Interviewer: The target is a zinc ribbon domain-containing protein from Bacteroidota.

Target sequence: MDKDRIKYILKYYSYLMTEKESAAWRHWKSIYKIKGSQSSLNQKNSKIKILLKKGWVTENVEILNLLDNGIDEFEKKTAIRIDKENKINYNYCPKCGKLTRTPKAKQCRYCRYEWH

Starting nanobody, numbered sequentially along the chain: QVQLQESGGGLVQAGGSLKLSCTASGLISSLQVMGWFRQIARKKREFVASIIPSSGSTNYLDSVKGRFIISRDDAKNTLYLQMNSLKPEDTAVYYCAAAPYLLFLRNPDYYDYWGQGTQVTVSS

The predicted pose of the binder on its target:
Amino acid sequence: MDKDRIKYILKYYSYLMTEKESAAWRHWKSIYKIKGSQSSLNQKNSKIKILLKKGWVTENVEILNLLDNGIDEFEKKTAIRIDKENKINYNYCPKCGKLTRTPKAKQCRYCRYEWH
Amino acid sequence: QVQLQESGGGLVQAGGSLKLSCTASGLISSLQVMGWFRQIARKKREFVASIIPSSGSTNYLDSVKGRFIISRDDAKNTLYLQMNSLKPEDTAVYYCAAAPYLLFLRNPDYYDYWGQGTQVTVSS
């Protein structure tokens, strides 16, 4: 599966994630944001504890193991599963055949062709 | 800000047992995961086992499940690896590692703190 379809699915069909996939993705985004902040290590640890209580991050190894091969592989596997198990409406440009930005786009961002 | 020191390695016959120890010092309250990795010469460090101190949850390399037991003594700030039914293919330098983030538990690149390693040699 190409990167454009992965992004398209995760942006418009993320509601089709399983509970564990949603938790893993949310966990990764939360930790990555904290790790990248300019806070001290003690301040980051305190934020992680708060997010753990609120359910934004997890210590569940089964969920964490979904991330074992990195975020790019997790997103690819999740998108492939969603595509396999559902009828995804890929909005391709009728002129150049490239995937449009959104499911409801009426203009191609590559060749500028417009349709109704 | 965290120092790790391993001990307990050595030479053992196949089928034997060893218990590795790793003592942690410094800012240990910030650690979210601790683990053991091993390295055979000229290869990447291989994940062996991990433990999440706050929950006690453990994770193992498939080939060591049922033979190796990771544990922790909170009072001594010491991580252990009990290695039973040792095989010649378990021969490696064993490293203690720790990280302040729960991200990629099996990936050595995401562990911030490392010990210097202890040699385990299993003879046939």
């Amino acid at each position: 599966m190409d990167k454009d379809r992965i992004k398209y699915i995760l942006k418009y069909y993320s509601y089709l994630m399983t509970e564990k996939e949603s938790a893993a993705w949310r966990h990764w985004k939360s930790i990555y944001k904290i790790k990248g902040s300019q806070s001290s290590l003690n301040q980051k640890n305190s934020k992680i504890k708060i997010l753990l209580k609120k359910g934004w991050v997890t210590e569940n190894v089964e969920i964490l193991n979904l991330l074992d091969n990195g975020i790019d592989e997790f997103e690819k596997k999740t998108a492939i599963r969603i595509d396999k198990e559902n009828k995804i409406n890929y909005n391709y440009c009728p002129k150049c055949g490239k995937l449009t930005r959104t499911p409801k786009a009426k203009q191609c961002r590559y060749c500028r062709y417009e349709w109704h | 800000q965290v120092q790790l020191q391993e001990s307990g390695g050595g030479l053992v016959q196949a089928g034997g047992s060893l218990k590795l120890s790793c003592t942690a010092s410094g800012l240990i309250s910030s650690l979210q995961v601790m683990g053991w990795f091993r390295q055979i010469a000229r290869k990447k460090r291989e994940f062996v086992a991990s433990i999440i101190p706050s929950s006690g949850s453990t994770n193992y390399l498939d080939s060591v499940k049922g033979r190796f037991i990771i544990s922790r003594d909170d009072a001594k700030n010491t991580l252990y690896l009990q290695m039973n039914s040792l095989k010649p293919e378990d021969t490696a330098v064993y490293y203690c590692a720790a990280a302040p983030y729960l991200l990629f538990l099996r990936n050595p690149d995401y562990y911030d703190y490392w010990g210097q390693g202890t040699q385990v040699t299993v003879s046939s």

Designer: All structures and effects on binding here are a model's computed best guesses, not measurements.

Interviewer: Is predicted binding lost with Y101V?

Designer: Yes, it declines sharply. The binder's Y101, in CDR3, lies against target helix residues I31, K35 and I48. With valine, the model finds no reliable way to seat the binder, presumably because the short side chain cannot span that surface.

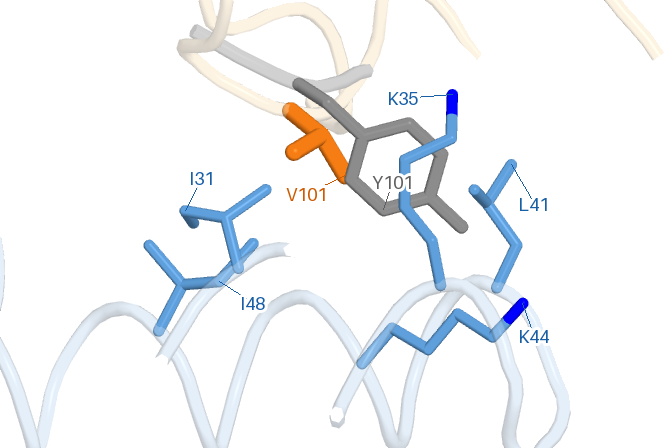
Y101V near target I31, K35 and I48, with the old side chain gray, the new one orange and target residues blue. Throughout, dashed lines are the polar contacts of just the one model drawn; the description keeps to bonds found in a majority of the models.

Interviewer: How does S55V+T58S+Y101R+Y110L affect recognition of the target?

Designer: Predicted recognition suffers badly, and the binder's placement is uncertain. Its S55, T58 and Y110 only graze the target to begin with, so losing the Y101 ring is the likeliest cause, though four simultaneous mutations cannot prove it.

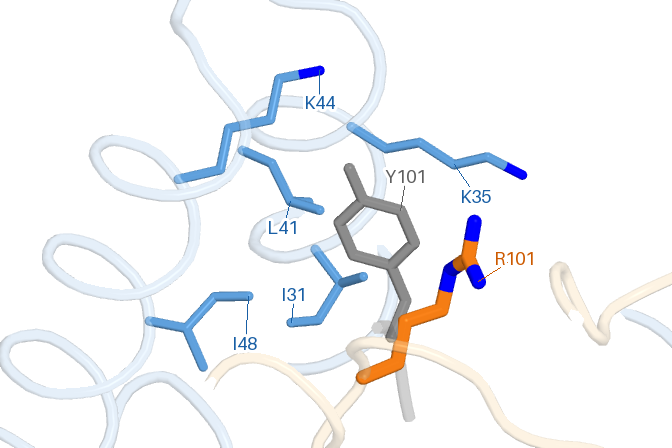
Y101R near target I31, K35 and I48, with the variant overlaid on the earlier design's pose.

Interviewer: True or false: compared with the current lead, still the starting nanobody, L27Q changes predicted binding very little.

Designer: True. The CDR1 leucine rests on target L41, while glutamine only brushes it. That hydrophobic contact seems dispensable, but there is no gain to keep.

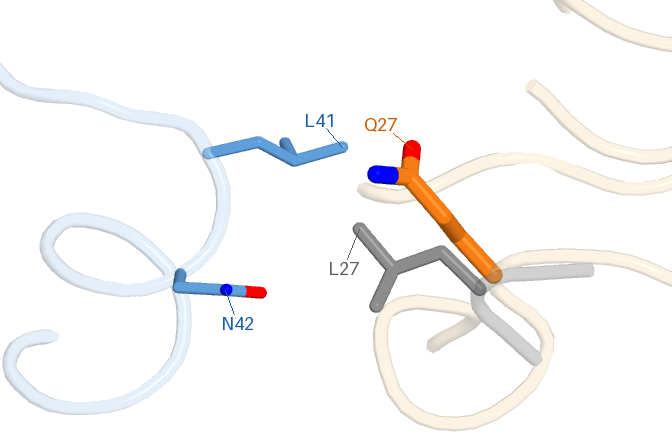
L27Q beside target L41 and N42.

Interviewer: Is L105Y harmful or helpful to the complex?

Designer: Neither; it is predicted to be roughly neutral. Tyrosine keeps this CDR3 position's contact with target L64 and adds a hydrogen bond to N65, while the binder's N59 stops packing on target V61. These changes may offset each other, and leucine stays.

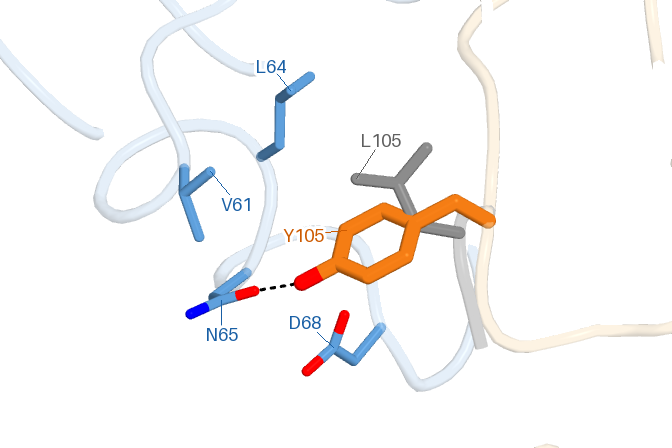
L105Y among target V61, L64, N65 and D68.

Interviewer: Does binding drop with L27V+N59T+L102W+L103I?

Designer: Yes, predicted binding declines. In CDR3, tryptophan at 102 keeps leucine's contacts, adds packing on target H27, I48 and L52, and hydrogen-bonds to the target's T58 backbone. I103 still meets target W28 and I31. However, the binder's T59 lacks asparagine's hydrogen bond to target N65, and its positions 27 and 100 let go of target L41. No single mutation can be blamed.

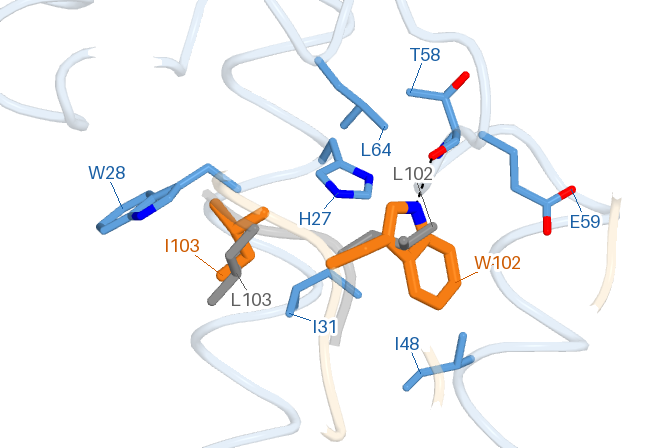
L102W+L103I with target H27, W28, I31, I48, T58, E59 and L64.

Interviewer: Could you help me understand how L102Y alone affects recognition?

Designer: Recognition suffers in the prediction. Tyrosine retains the backbone hydrogen bond to target H27 and the contact with E59, and packs against H27, I48 and V57, but leaves L64. Both this and the tryptophan variant do worse, so I suspect an aromatic ring is too bulky here.

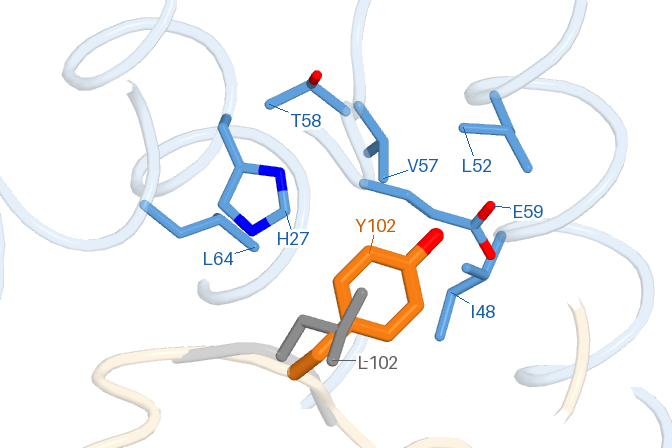
L102Y among target H27, I48, V57, E59 and L64.

Interviewer: True or false: L105Q makes little difference to expected binding.

Designer: True. Glutamine only skims target L64 and N65, where leucine sits firmly on L64, and the binder's N59 again loses target V61. Position 105 appears tolerant, and the current lead stands.

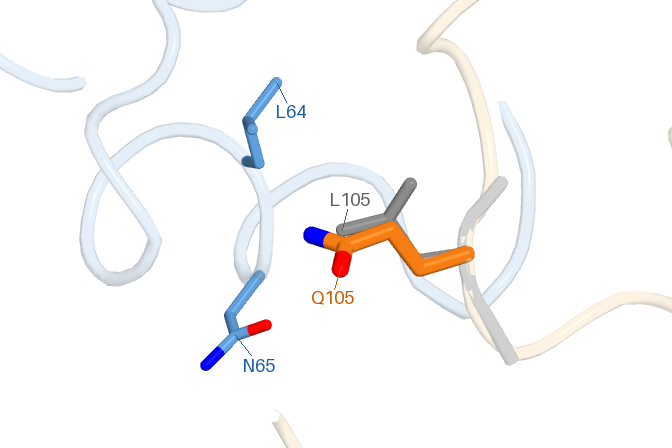
L105Q beside target L64 and N65.

Interviewer: Does P100L harm or help the complex?

Designer: It helps in the prediction, and this variant becomes the current lead. Proline and leucine at this CDR3 position both touch target L41. Meanwhile, the binder's L27 loses L41 and its Q32 loses a hydrogen bond to target N45, so the contacts don't explain the gain. Leucine's longer hydrophobic side chain may simply cover L41 better.

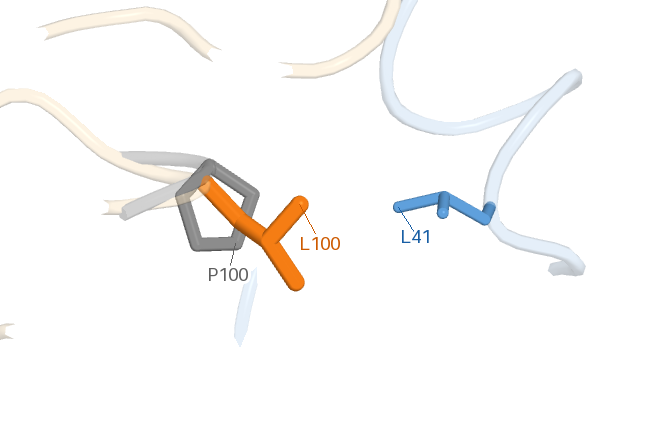
P100L against target L41.

Interviewer: Is binding lost if that leucine is changed, with L100V?

Designer: Yes, predicted binding declines, so leucine stays. Valine still contacts target L41, but it is shorter and branches next to the backbone. Like proline, it may lack the reach for a close fit.

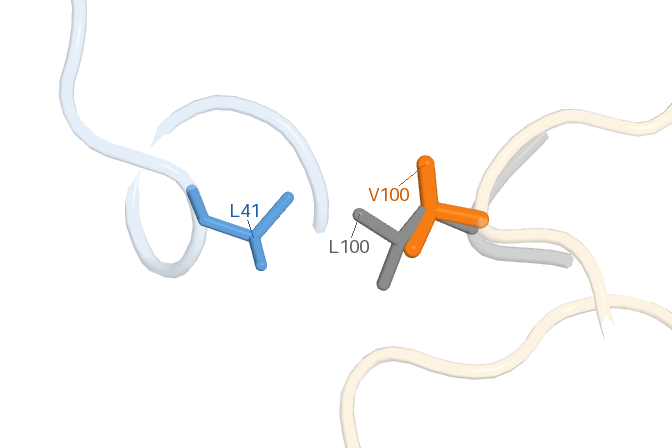
L100V against target L41.

Interviewer: What does Y101F do to recognition?

Designer: Predicted recognition looks essentially the same. Phenylalanine keeps target I31, K35 and I48 and adds K44, while the binder's L105 picks up target V61. Set against the valine result, this suggests the ring matters and the hydroxyl is optional. The current lead keeps tyrosine.

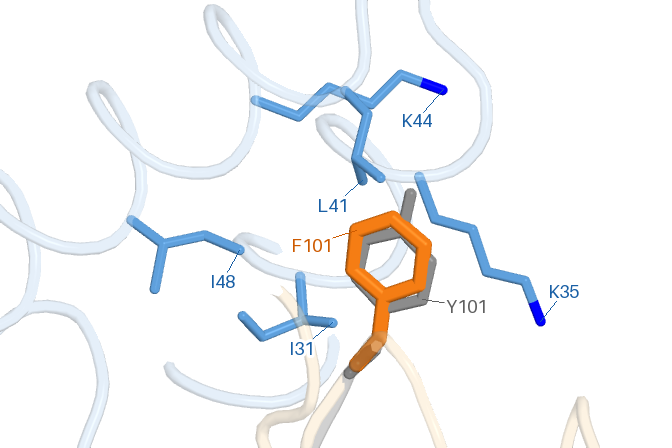
Y101F among target I31, K35, K44 and I48.

Interviewer: True or false: S30V+T58I+Y101I+L103M leaves predicted binding about where it is.

Designer: False; it deteriorates greatly. In CDR3, I101 loses target I48 and M103 loses target W28. In CDR1, V30 has only a glancing hold on target L41, where serine rests against it, and the binder's position 58 remains marginal. Thinner packing on the target's helices is a plausible cause, though the mutations cannot be separated.

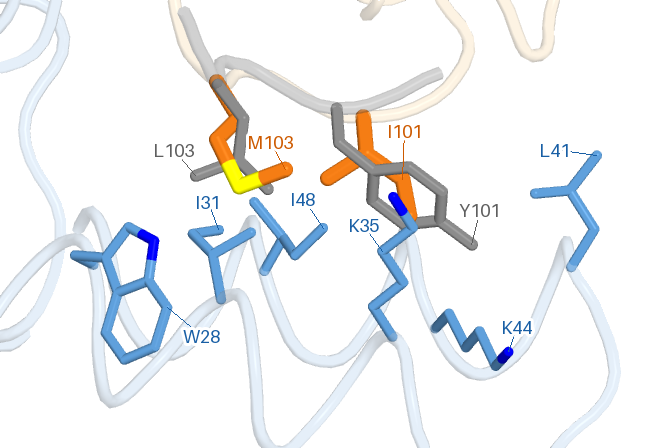
Y101I+L103M near target W28, I31, K35 and I48.

Interviewer: Is F104R harmful or helpful?

Designer: Very helpful, by the prediction, and it joins L100 in the current lead. The CDR3 phenylalanine contacts target W28, L67 and G70. Arginine keeps W28 and G70, trades L67 for N69, and hydrogen-bonds to the backbone of D68. Carbonyls at a helix end often lack partners, so arginine probably suits this spot by offering one a donor while its long stem lies against the tryptophan.

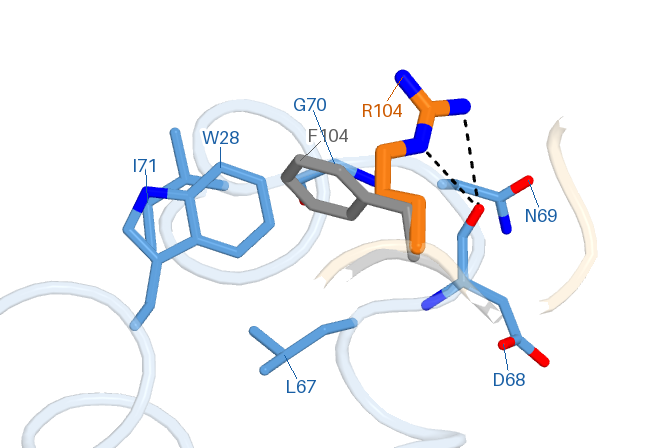
F104R with target W28, L67, D68, N69 and G70.

Interviewer: Does L100F+Y101R+L103P+R104F cost any binding?

Designer: Yes, predicted binding falls steeply, with no dependable pose. This variant undoes the favorable arginine at 104, removes the ring at 101 and enlarges the residue facing target L41. Proline also replaces the binder's L103, which now touches target W28, I31 and Y32, and may distort CDR3. Any of these could contribute.

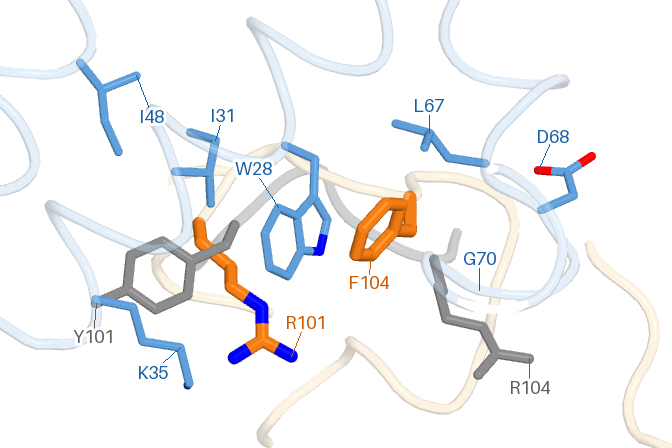
R104F+Y101R near target W28, I31, K35, I48, L67, D68 and G70.

Interviewer: I wonder how S54R+S57G+N59V+L102I affects recognition.

Designer: Predicted recognition improves, and all four mutations enter the current lead. In CDR2, serine's hydrogen bond to target E59 gives way to a salt bridge from R54, which also leans on target L52. The binder's G57 hardly touches the target, and its V59 keeps target V61 without asparagine's bond to N65. In CDR3, I102 preserves leucine's contacts and adds packing on target H27. The charge pairing and compact fit are both plausible reasons, but neither is isolated.

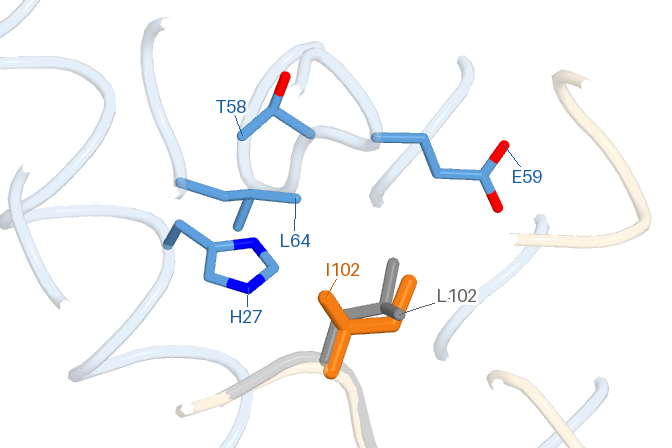
L102I among target H27, T58, E59 and L64.

Interviewer: True or false: Y101Q+L103F+R106F+Y110T hardly changes predicted binding.

Designer: False; it deteriorates severely, and the model cannot settle on a placement. The variant removes the binder's Y101, which now also hydrogen-bonds to target K44, and its R106, which forms a salt bridge with target D68. It also replaces L103 and Y110, both of which lie against target W28. The blame may be shared.

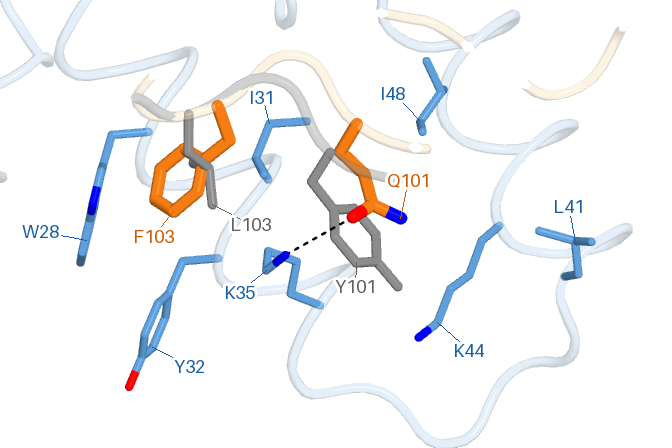
Y101Q+L103F near target W28, I31, Y32, K35, K44 and I48.

Interviewer: Does G57L+V59M+Y101N+R106Y hurt or help the complex?

Designer: It is predicted to hurt a great deal, again leaving no convincing pose. Asparagine is small and polar beside the ring it replaces, and tyrosine cannot supply arginine's charge to target D68. Those losses seem likelier causes than the larger CDR2 side chains near target V61, but that is an inference.

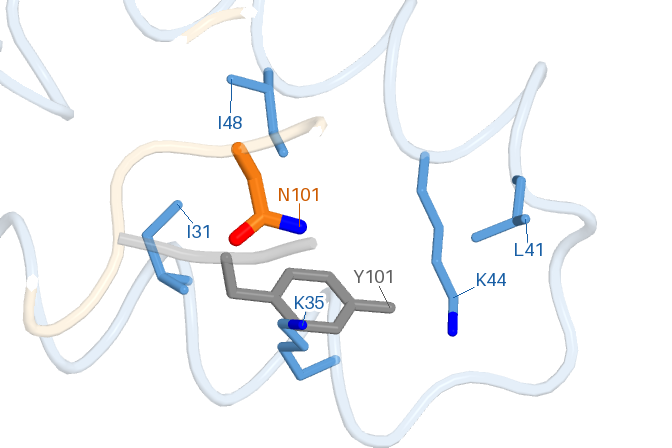
Y101N near target I31, K35, K44 and I48.

Interviewer: Is binding lost with S30R?

Designer: No, predicted binding is preserved. In the current lead, this CDR1 serine only brushes target L41 and N45. Arginine rests on L41 and hydrogen-bonds to N42, but the binder's Y101 loses its bond to target K44. With no net gain, serine stays.

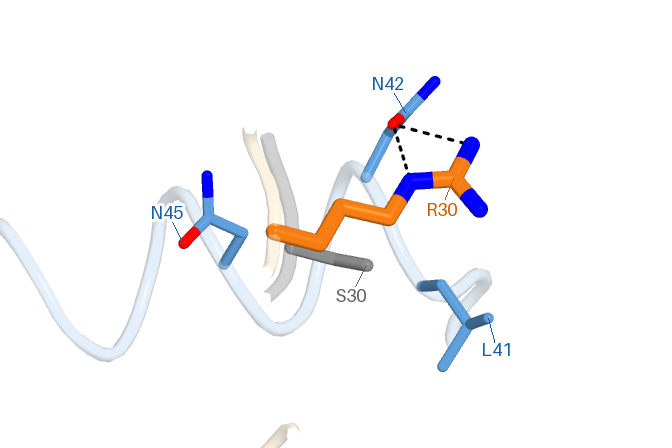
S30R beside target L41, N42 and N45.

Interviewer: Which design comes out best overall?

Designer: The one carrying S54R+S57G+N59V+P100L+L102I+F104R. It has a confidently modelled interface and is predicted to bind far better than the starting nanobody.

Its sequence: QVQLQESGGGLVQAGGSLKLSCTASGLISSLQVMGWFRQIARKKREFVASIIPRSGGTVYLDSVKGRFIISRDDAKNTLYLQMNSLKPEDTAVYYCAAALYILRLRNPDYYDYWGQGTQVTVSS

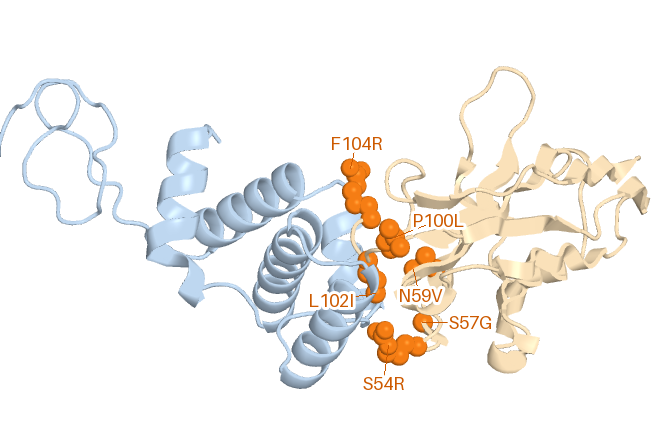
The whole final complex, with the target pale blue, the binder pale orange and side chains that differ from the start as orange spheres.

Interviewer: What does this target want from a binder?

Designer: The predictions favor an interface carried by CDR3. They call for an aromatic ring at binder position 101, tyrosine or phenylalanine, across target I31, K35 and I48. Leucine at 100 suits target L41 better than proline or valine. Position 102 appears to want leucine or isoleucine near target H27, E59 and L64, while the binder's L103 covers target W28, I31 and Y32.

Around that hydrophobic core, they favor arginines. The clearest case is the binder's R104, at the helix end by target D68. Its R106 pairs with D68 and its R54 with target E59, though neither is changed alone. Binder positions 27, 30 and 105 tolerate the single mutations tried without gaining from them.

The predictions argue against giving up the ring at 101, since every variant without one fares far worse, and against bulky aromatics at 102. They also warn against adding contacts for their own sake, as several variants gain a hydrogen bond with no expected gain in binding.